A glutamate surrounded by phenylalanine, leucine and tyrosine side chains was the most distinctive residue of this site on the NADH:ubiquinone oxidoreductase 27 kD subunit from Eggerthellaceae. The binder was a helical minibinder of 94 residues. All structures and binding changes here were computed, and none was checked by experiment.

Target sequence: MKQTFEDITIDQIVDLAAQKKEAGARAVQIHCTNTEEGVLVTYTFCHDGVDDVYENYQVHGVTPDTPLPSLQGMYLGLFPFENEAVDLFGLRVEGMVLDFAGRFYDLVEKAPMTVITPAQKAAREKAARLAKAKEARAARETASKEGE

Starting binder: SKRAEEVIQALLDFAAARYAQPGKSVKGLKTPEDYADHALNFALKFLEKYGTPEDVAELKKNIADERKKGIAKIKSGKGEAAKIRKQQYERDLN

Co-folded model of the target and the binder:
């Protein structure tokens, strides 16, 4: 099989995935590898019917201090790979629809969802993003008052 | 149901990819049998919580056959993610 590799930054991940989904590409996997600079995170996409080429986008030096955005909202099938990044590599992945809170292998979970229709998924993703933004804003306001 | 089958196969494909990746062990999982059992136990618990009673009953009915197929997939390394991950690991190592 043919594979291509391109380096990206964390801030490019969501826009990249959105472009791939709009183009009809499949998200194949997320592969984490330990390196001396941190975790190398590789996102793999494939366009069906195009030369059997797998496109890889790599983020270098990922640590728990540099959270990754979840792609489950666009590609639910990535849920095991995103939870693997948390459980086995200690990374933080924010906005997961199916989030097992580091307990993926123990089946202890806070996930509010099962496999759902694309419409239900989009609605729950929007609600989760709004709730997370509201909580983050409130937490910053409380912390600012206390930290002064 | 069709969604339940998709979840089961995604978990077995993930197990195959995880087994193919050298390095980190997952809670003492070592053999293809261990990875298949873990994936199917997770799928069963997942369906018990988020699926229907029919989904659970169907998986229980077919679990021995799914286990046999899953072990074969894991041993062969024929999962798409497993093949890709194996080549990526070799490239990233060297």
């Amino acid at each position: 099989m043919k594979q291509t590799f391109e380096d990206i930054t964390i801030d490019q991940i969501v826009d990249l995935a959105a472009q791939k989904k709009e183009a009809g590409a499949r998200a194949v996997q997320i592969h984490c590898t330990n390196t001396e600079e941190g975790v190398l995170v590789t996102y793999t996409f494939c366009h069906d019917g195009v030369d059997d080429v797998y496109e890889n986008y790599q983020v270098h030096g990922v640590t728990p201090d540099t959270p990754l955005p979840s792609l489950q909202g666009m590609y639910l099938g990535l849920f095991p790979f995103e939870n693997e990044a948390v459980d086995l590599f200690g990374l933080r992945v924010e906005g997961m629809v199916l989030d097992f809170a580091g307990r993926f292998y123990d089946l202890v979970e806070k996930a509010p969802m099962t496999v759902i229709t694309p419409a239900q998924k989009a609605a729950r993703e929007k609600a989760a993003r709004l709730a997370k933004a509201k909580e983050a804003r409130a937490a910053r306001e409380t912390a600012s008052k206390e930290g002064e | 149901s069709k969604r339940a089958e998709e979840v089961i196969q995604a978990l077995l494909d993930f197990a195959a990819a995880r087994y193919a990746q050298p390095g980190k062990s997952v809670k003492g999982l070592k053999t293809p049998e261990d990875y298949a059992d873990h994936a199917l136990n997770f799928a069963l618990k997942f369906l018990e919580k988020y699926g229907t009673p029919e989904d659970v009953a169907e998986l229980k009915k077919n679990i021995a056959d799914e286990r046999k197929k899953g072990i074969a997939k894991i041993k062969s390394g024929k999962g798409e993610a497993a093949k890709i991950r194996k080549q990526q690991y070799e490239r990233d190592l060297n």

Each variant was compared with the parent sequence, meaning the best design up to that point.

## Variant 1: F14Q

F14, on binder helix 1, lay against the target's P80, F81, E84, F104 and Y105. Introducing F14Q greatly increased predicted affinity, and the mutation was carried forward. In a shifted pose, glutamine still packed on target P80, F81 and F104 while hydrogen-bonding to E84 and Y105. Its amide probably satisfied polar groups that a phenyl ring could only cover.

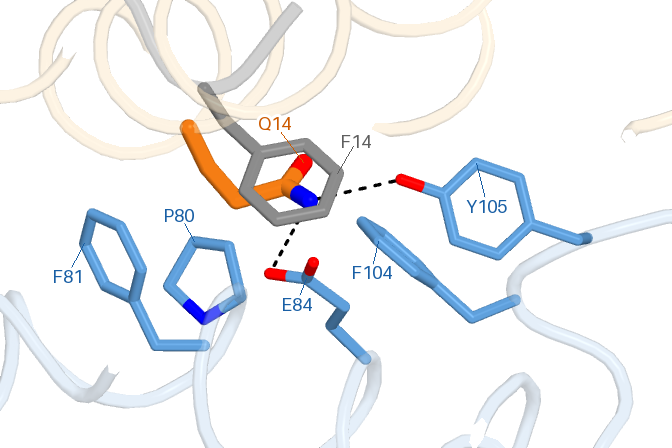
F14Q, with the old side chain gray, the new one orange, and target P80, F81, E84, F104 and Y105 blue. Throughout, dashed lines are the polar contacts of just the one model drawn; a bond that most other predictions lack is treated as absent in the text.

## Variant 2: R18E and S25D

The binder's R18, on helix 1, formed a salt bridge with target E84 and touched L88, while its loop residue S25 had no steady partner. Together, R18E and S25D worsened predicted binding sharply. D25 also lacked a partner, but E18 sat against target E84 and Y105, and the pose moved. Replacing attraction with repulsion between neighboring glutamates was the likeliest cause.

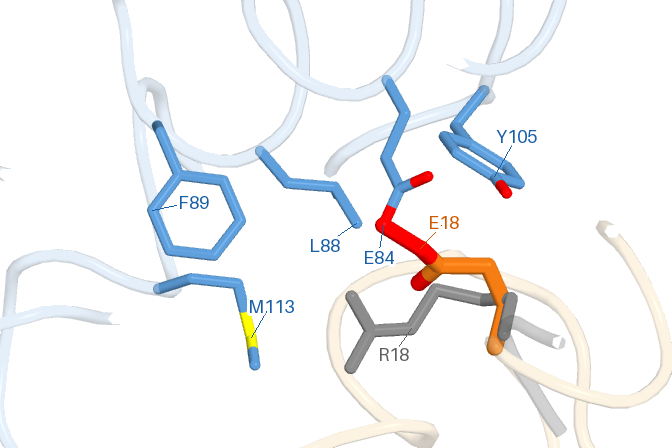
R18E beside target E84, L88 and Y105.

## Variant 3: A17L and E80L

A17 on binder helix 1 grazed target Q29 and F81. E80 on helix 4 formed a salt bridge with target R26, touched V28 and hydrogen-bonded to Y54. Against the parent sequence, A17L with E80L was predicted to lose heavily. L17 packed on target F81, L80 kept only its packing on Y54, and helix 4 lost hydrogen bonds to target Q29 and H31. Either extra bulk at 17 or lost polarity at 80 could have unsettled that helix.

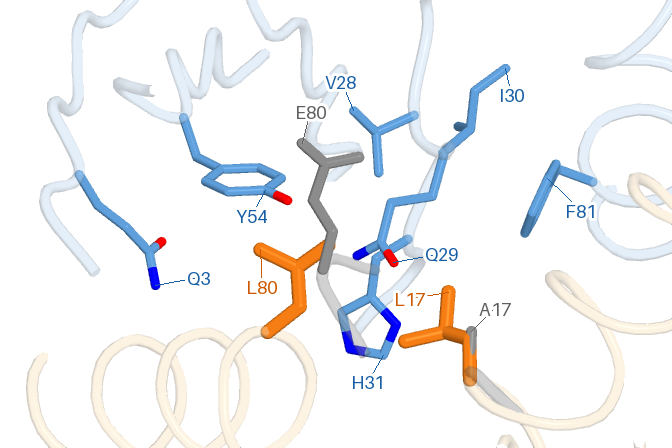
E80L and A17L near target V28, Q29, Y54 and F81, with the old binder laid onto the new pose.

## Variant 4: A10E and R85V

A10 on binder helix 1 rested on target G77 and P80. R85 on helix 4 formed a salt bridge with target E84 and hydrogen-bonded to Q29 and the I30 backbone. Modelled binding fell steeply after A10E and R85V. No reliable pose emerged, so the new contacts were unknown. A charge forced into alanine's small space and the loss of arginine's network were both plausible causes.

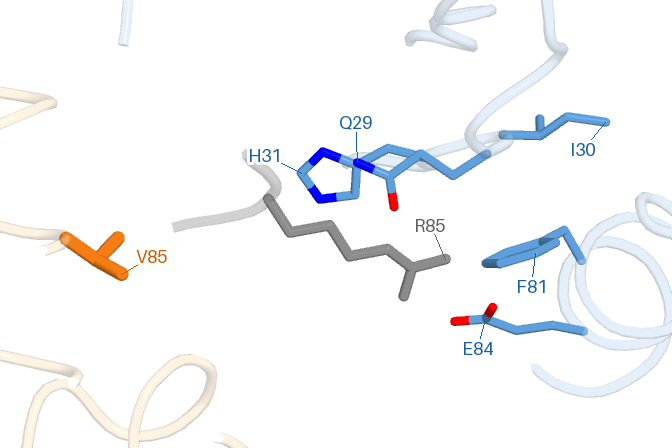
R85V near target Q29, I30, H31 and E84, with the variant laid onto the earlier pose.

## Variant 5: H38Y

H38 on binder helix 2 packed against target F104 and Y105 and hydrogen-bonded to the F104 backbone. The H38Y variant's predicted binding fell far short of the parent sequence. Tyrosine touched both residues without making that bond, and binder A81 lost contact with target Q29. The longer, hydroxyl-tipped ring may have been hard to accommodate.

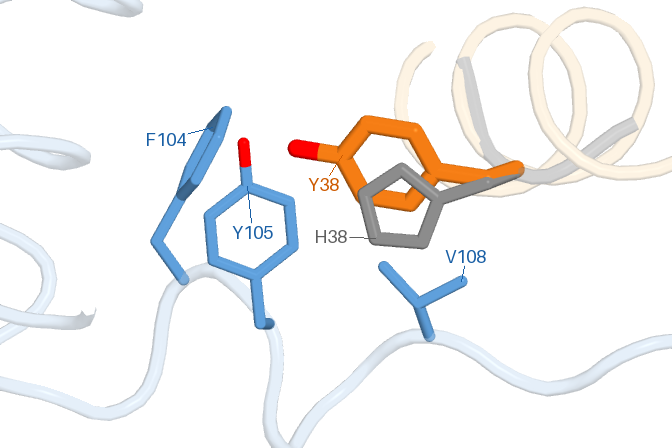
H38Y beside target F104, Y105 and V108, with the old binder laid onto the new pose.

## Variant 6: V26I and R91P

V26, in a binder loop, touched target L88 and Y105. R91 on helix 4 lay on target F5 and hydrogen-bonded to Q58. Carrying V26I and R91P, the modelled complex appeared about as stable as the parent sequence, which was retained. Isoleucine kept valine's partners, whereas proline had no steady contact. In the shifted pose, new loop contacts with target D106 and E109 may have offset that loss.

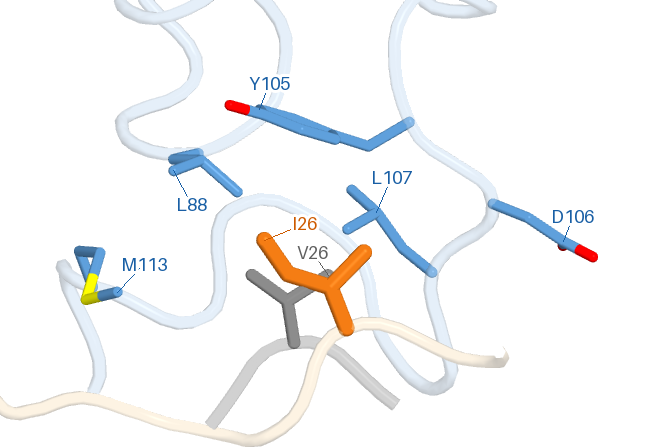
V26I near target L88, Y105 and D106.

## Variant 7: E80D and Q87A

On binder helix 4, E80 engaged target R26, V28 and Y54, while Q87 touched target M1 and hydrogen-bonded to Q3. Introducing E80D and Q87A increased predicted affinity, and both were kept. Aspartate preserved the bonds to target R26 and Y54, and alanine still touched M1. Elsewhere, binder D34 gained a salt bridge with target K110, and binder Q88 a hydrogen bond to target Q29. The shorter side chains perhaps let the binder settle better, though neither could be credited alone.

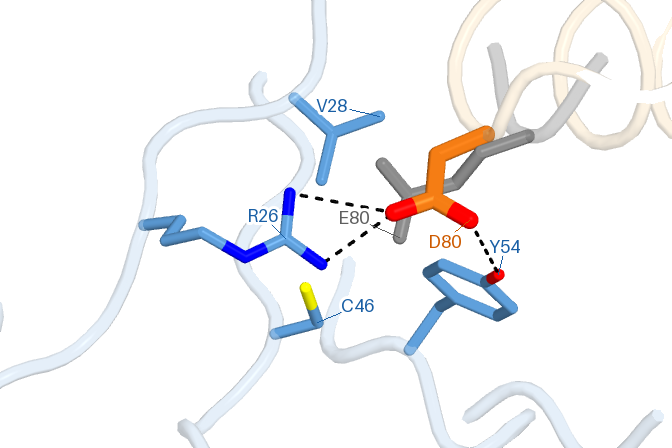
E80D beside target R26, V28 and Y54, with the old binder laid onto the new pose.

## Variant 8: A10T and K45I

The binder's A10 sat against target G77 and P80, and K45 on helix 2 only brushed target L107. The combination of A10T and K45I worsened predicted binding. Threonine kept target G77 but lost P80, and isoleucine found no steady partner. A branched side chain may have fitted poorly where helix 1 approached the target, although K45I could also have contributed.

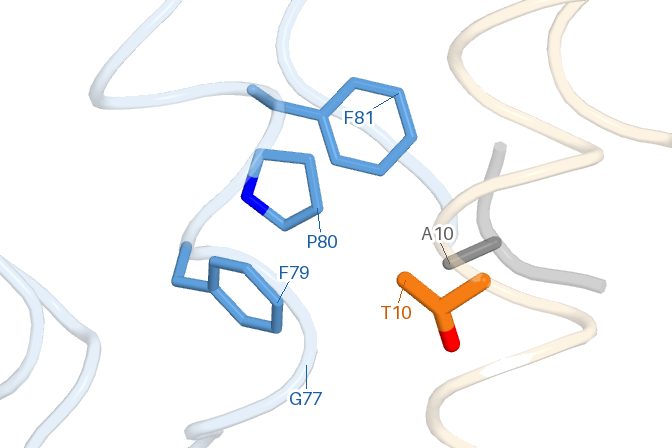
A10T near target G77, F79 and P80.

## Variant 9: V7I and H38F

V7 on binder helix 1 touched target F79, while H38 bonded to the target's F104 backbone and packed on F104, Y105 and V108. V7I with H38F roughly tied the parent sequence in predicted binding and was not adopted. I7 additionally reached target L76, and F38 kept histidine's packing without its hydrogen bond. That bond therefore seemed dispensable given a suitable ring, unless V7I masked a cost.

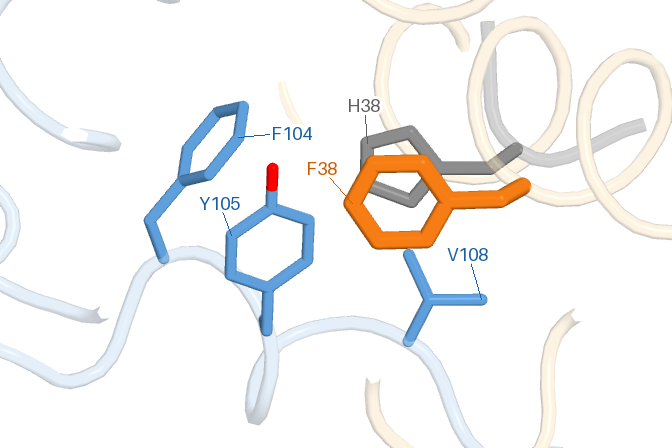
H38F beside target F104, Y105 and V108.

## Variant 10: E48R and D80E

E48 on binder helix 2 had no lasting target contact, while D80 bonded to target R26 and Y54. Computed binding dropped sharply after E48R and D80E. R48 gained no partner, the pose shifted, and E80 merely grazed target N34. Glutamate had reached R26 and Y54 in earlier designs, so its length alone was an incomplete explanation. The charge reversal at 48, or the alanine now at 87, may have mattered.

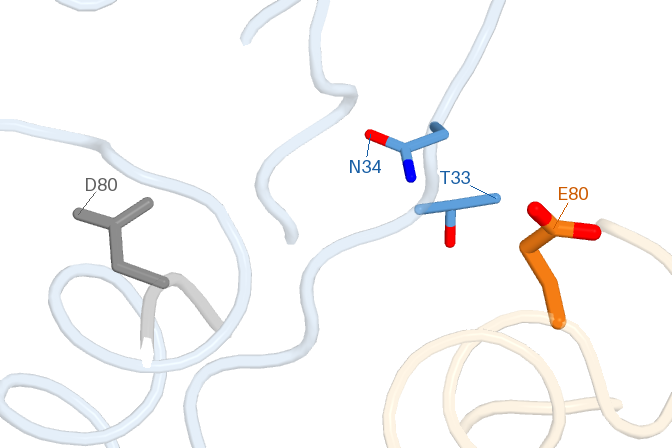
D80E near target T33 and N34, with the old binder laid onto the new pose.

## Variant 11: Q14V and D34V

The binder's Q14 hydrogen-bonded to target E84 and Y105, and D34 on helix 2 paired with target K110. The variant with Q14V and D34V badly underperformed the parent sequence in predicted binding. V14 retained packing on target P80, F81 and F104, but neither valine could make the polar contacts. This fitted a preference for hydrogen bonding at 14, with the lost salt bridge possibly adding to the cost.

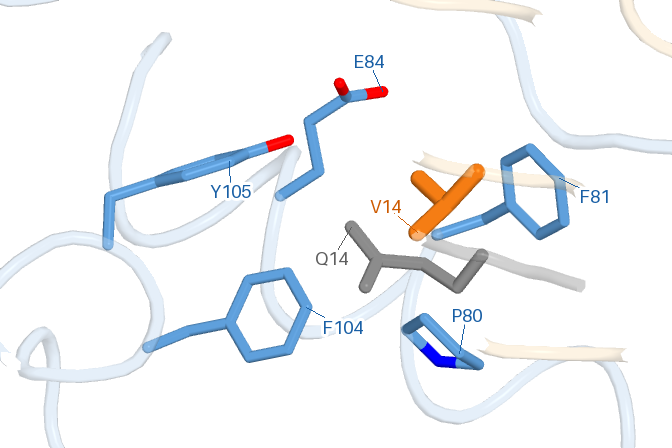
Q14V among target P80, F81, E84, F104 and Y105.

## Variant 12: F42S and F46A

On binder helix 2, F42 lay against target F100 and F104, and F46 against target L98. Carrying F42S and F46A, the modelled complex appeared more stable, and this became the parent sequence. S42 still touched target F100, while A46 made only glancing contact. Binder K45 now reached target F100, and binder Y50 packed on target V97 and bonded to its backbone. Removing the two rings may have made room for these neighbors to engage.

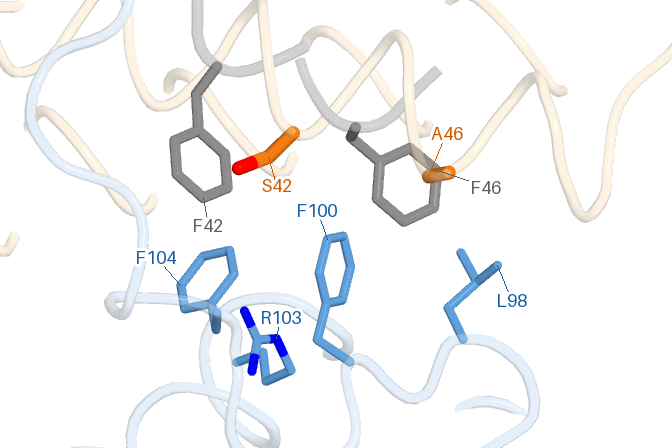
F42S and F46A near target L98, F100 and F104.

## Variant 13: R85A and Q88M

On binder helix 4, R85 bonded to target Q29, I30 and E84, and Q88 to target Q3, Q29, H31 and N56. Introducing R85A and Q88M left predicted affinity about unchanged, and neither was kept. Alanine only skimmed target H31, while methionine packed on F5, H31, T42 and N56. Nonpolar packing may have replaced the polar network, whose net value was probably limited by the cost of shedding water.

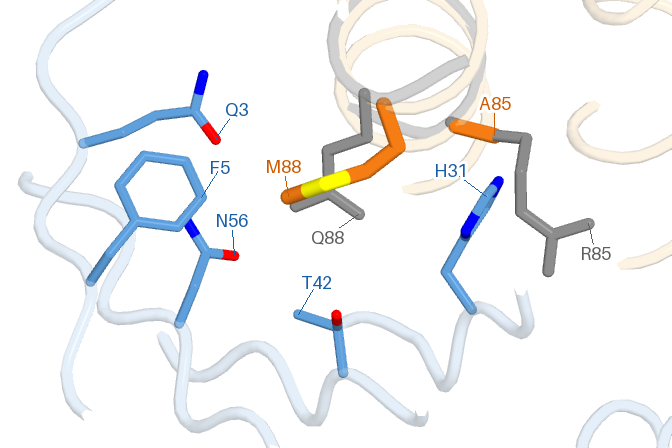
Q88M and R85A near target F5, H31, T42 and N56, with the old binder laid onto the new pose.

## Variant 14: D80K

The binder's D80 held a salt bridge with target R26 and a hydrogen bond to Y54. Reversing its charge with D80K left predicted binding much the same, and the parent sequence stayed. Lysine lost both bonds but lay against target C46 and Y54. Its long aliphatic stem may have compensated, and the salt bridge appeared inessential.

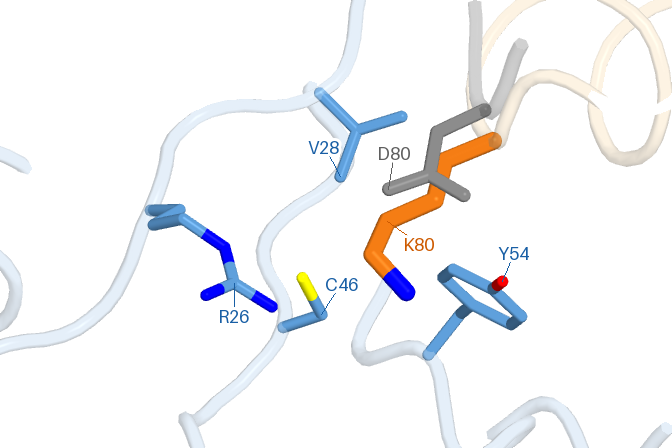
D80K beside target R26, C46 and Y54.

## Variant 15: R91L

R91, near the end of binder helix 4, rested on target F5. Against the parent sequence, R91L was a predicted tie and was not carried forward. Leucine touched the same ring, suggesting that this contact needed no positive charge.

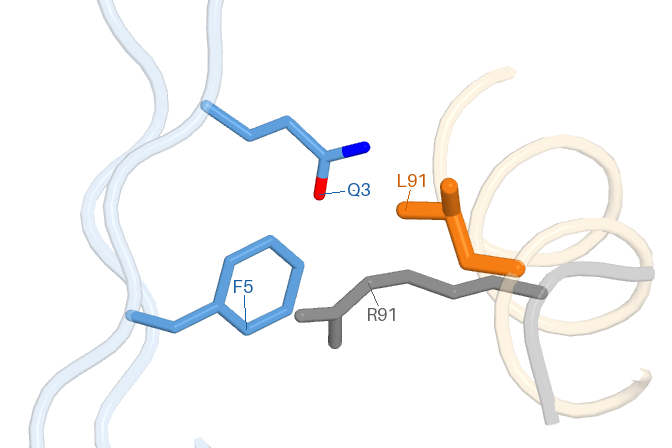
R91L near target Q3 and F5.

## Variant 16: I63V and A81V

I63 on binder helix 3 touched target P112, and A81 on helix 4 lightly brushed target V28, Q29 and F81. Modelled binding hardly moved after I63V and A81V, so the parent sequence stood. V63 left target P112 and only grazed V115, while V81 packed on target F81. Small gains and losses in packing may have cancelled.

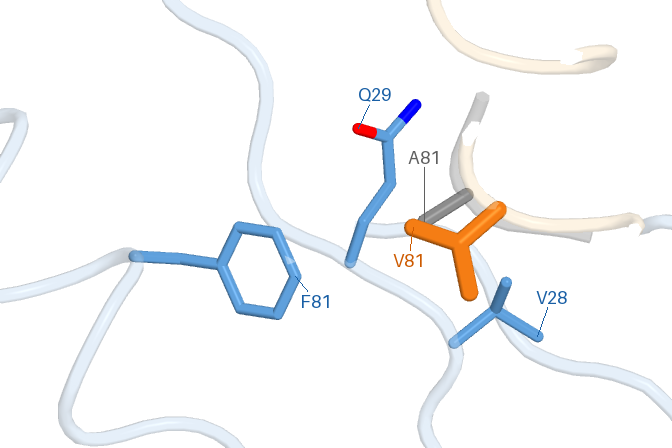
A81V beside target V28, Q29 and F81.

## Variant 17: H38L and R91Q

The binder's H38 packed on target F104 and Y105 and bonded to the F104 backbone, while R91 touched target F5. With H38L and R91Q, predicted binding fell far below that of the parent sequence. Leucine contacted target Y105 and V108 but lost F104, whereas glutamine kept target F5 and added a hydrogen bond to Q58. Since position 91 had tolerated other changes, losing the flat ring at 38 was the likelier cause.

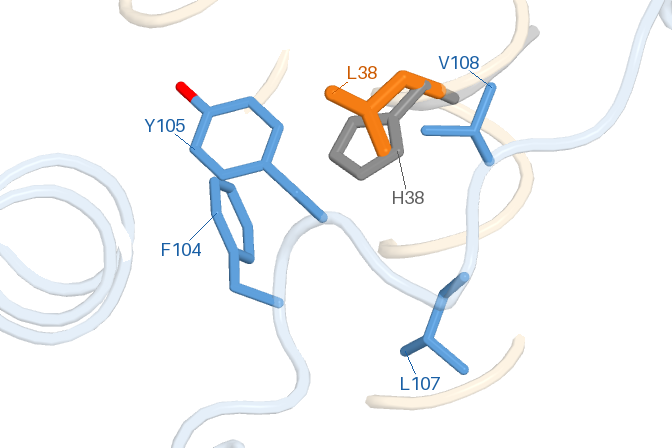
H38L near target F104, Y105 and V108.

## What the predictions favored

The best design was variant 12, carrying F14Q, F42S, F46A, E80D and Q87A, and its predicted binding was far better than that of the starting binder.

Final sequence: SKRAEEVIQALLDQAAARYAQPGKSVKGLKTPEDYADHALNSALKALEKYGTPEDVAELKKNIADERKKGIAKIKSGKGDAAKIRKAQYERDLN

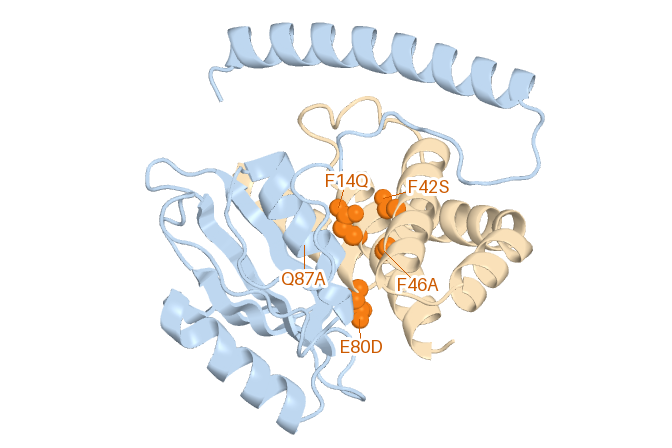
The whole final complex, with the target pale blue, the binder pale orange, and side chains that differ from the start as orange spheres.

Above all, the predictions favored polar partners for target E84 within its hydrophobic surroundings: glutamine at binder position 14, the one gain isolated by a single mutation, and probably arginine at 18. Against target F104 and Y105, they favored a compact ring at binder position 38, either histidine or possibly phenylalanine. Paired mutations pointed to alanine at 10 and small side chains at 42 and 46.

Binder helix 4 allowed more choice. Aspartate at 80 with alanine at 87 was favored, but lysine served about equally at 80, position 91 was permissive, and alanine and methionine together could replace the polar pair at 85 and 88. The predictions argued against phenylalanine at 14 and tyrosine at 38 and, with less certainty because the mutations came in pairs, against valine at 14, an acid at 18, leucine at 38 and larger residues at 10.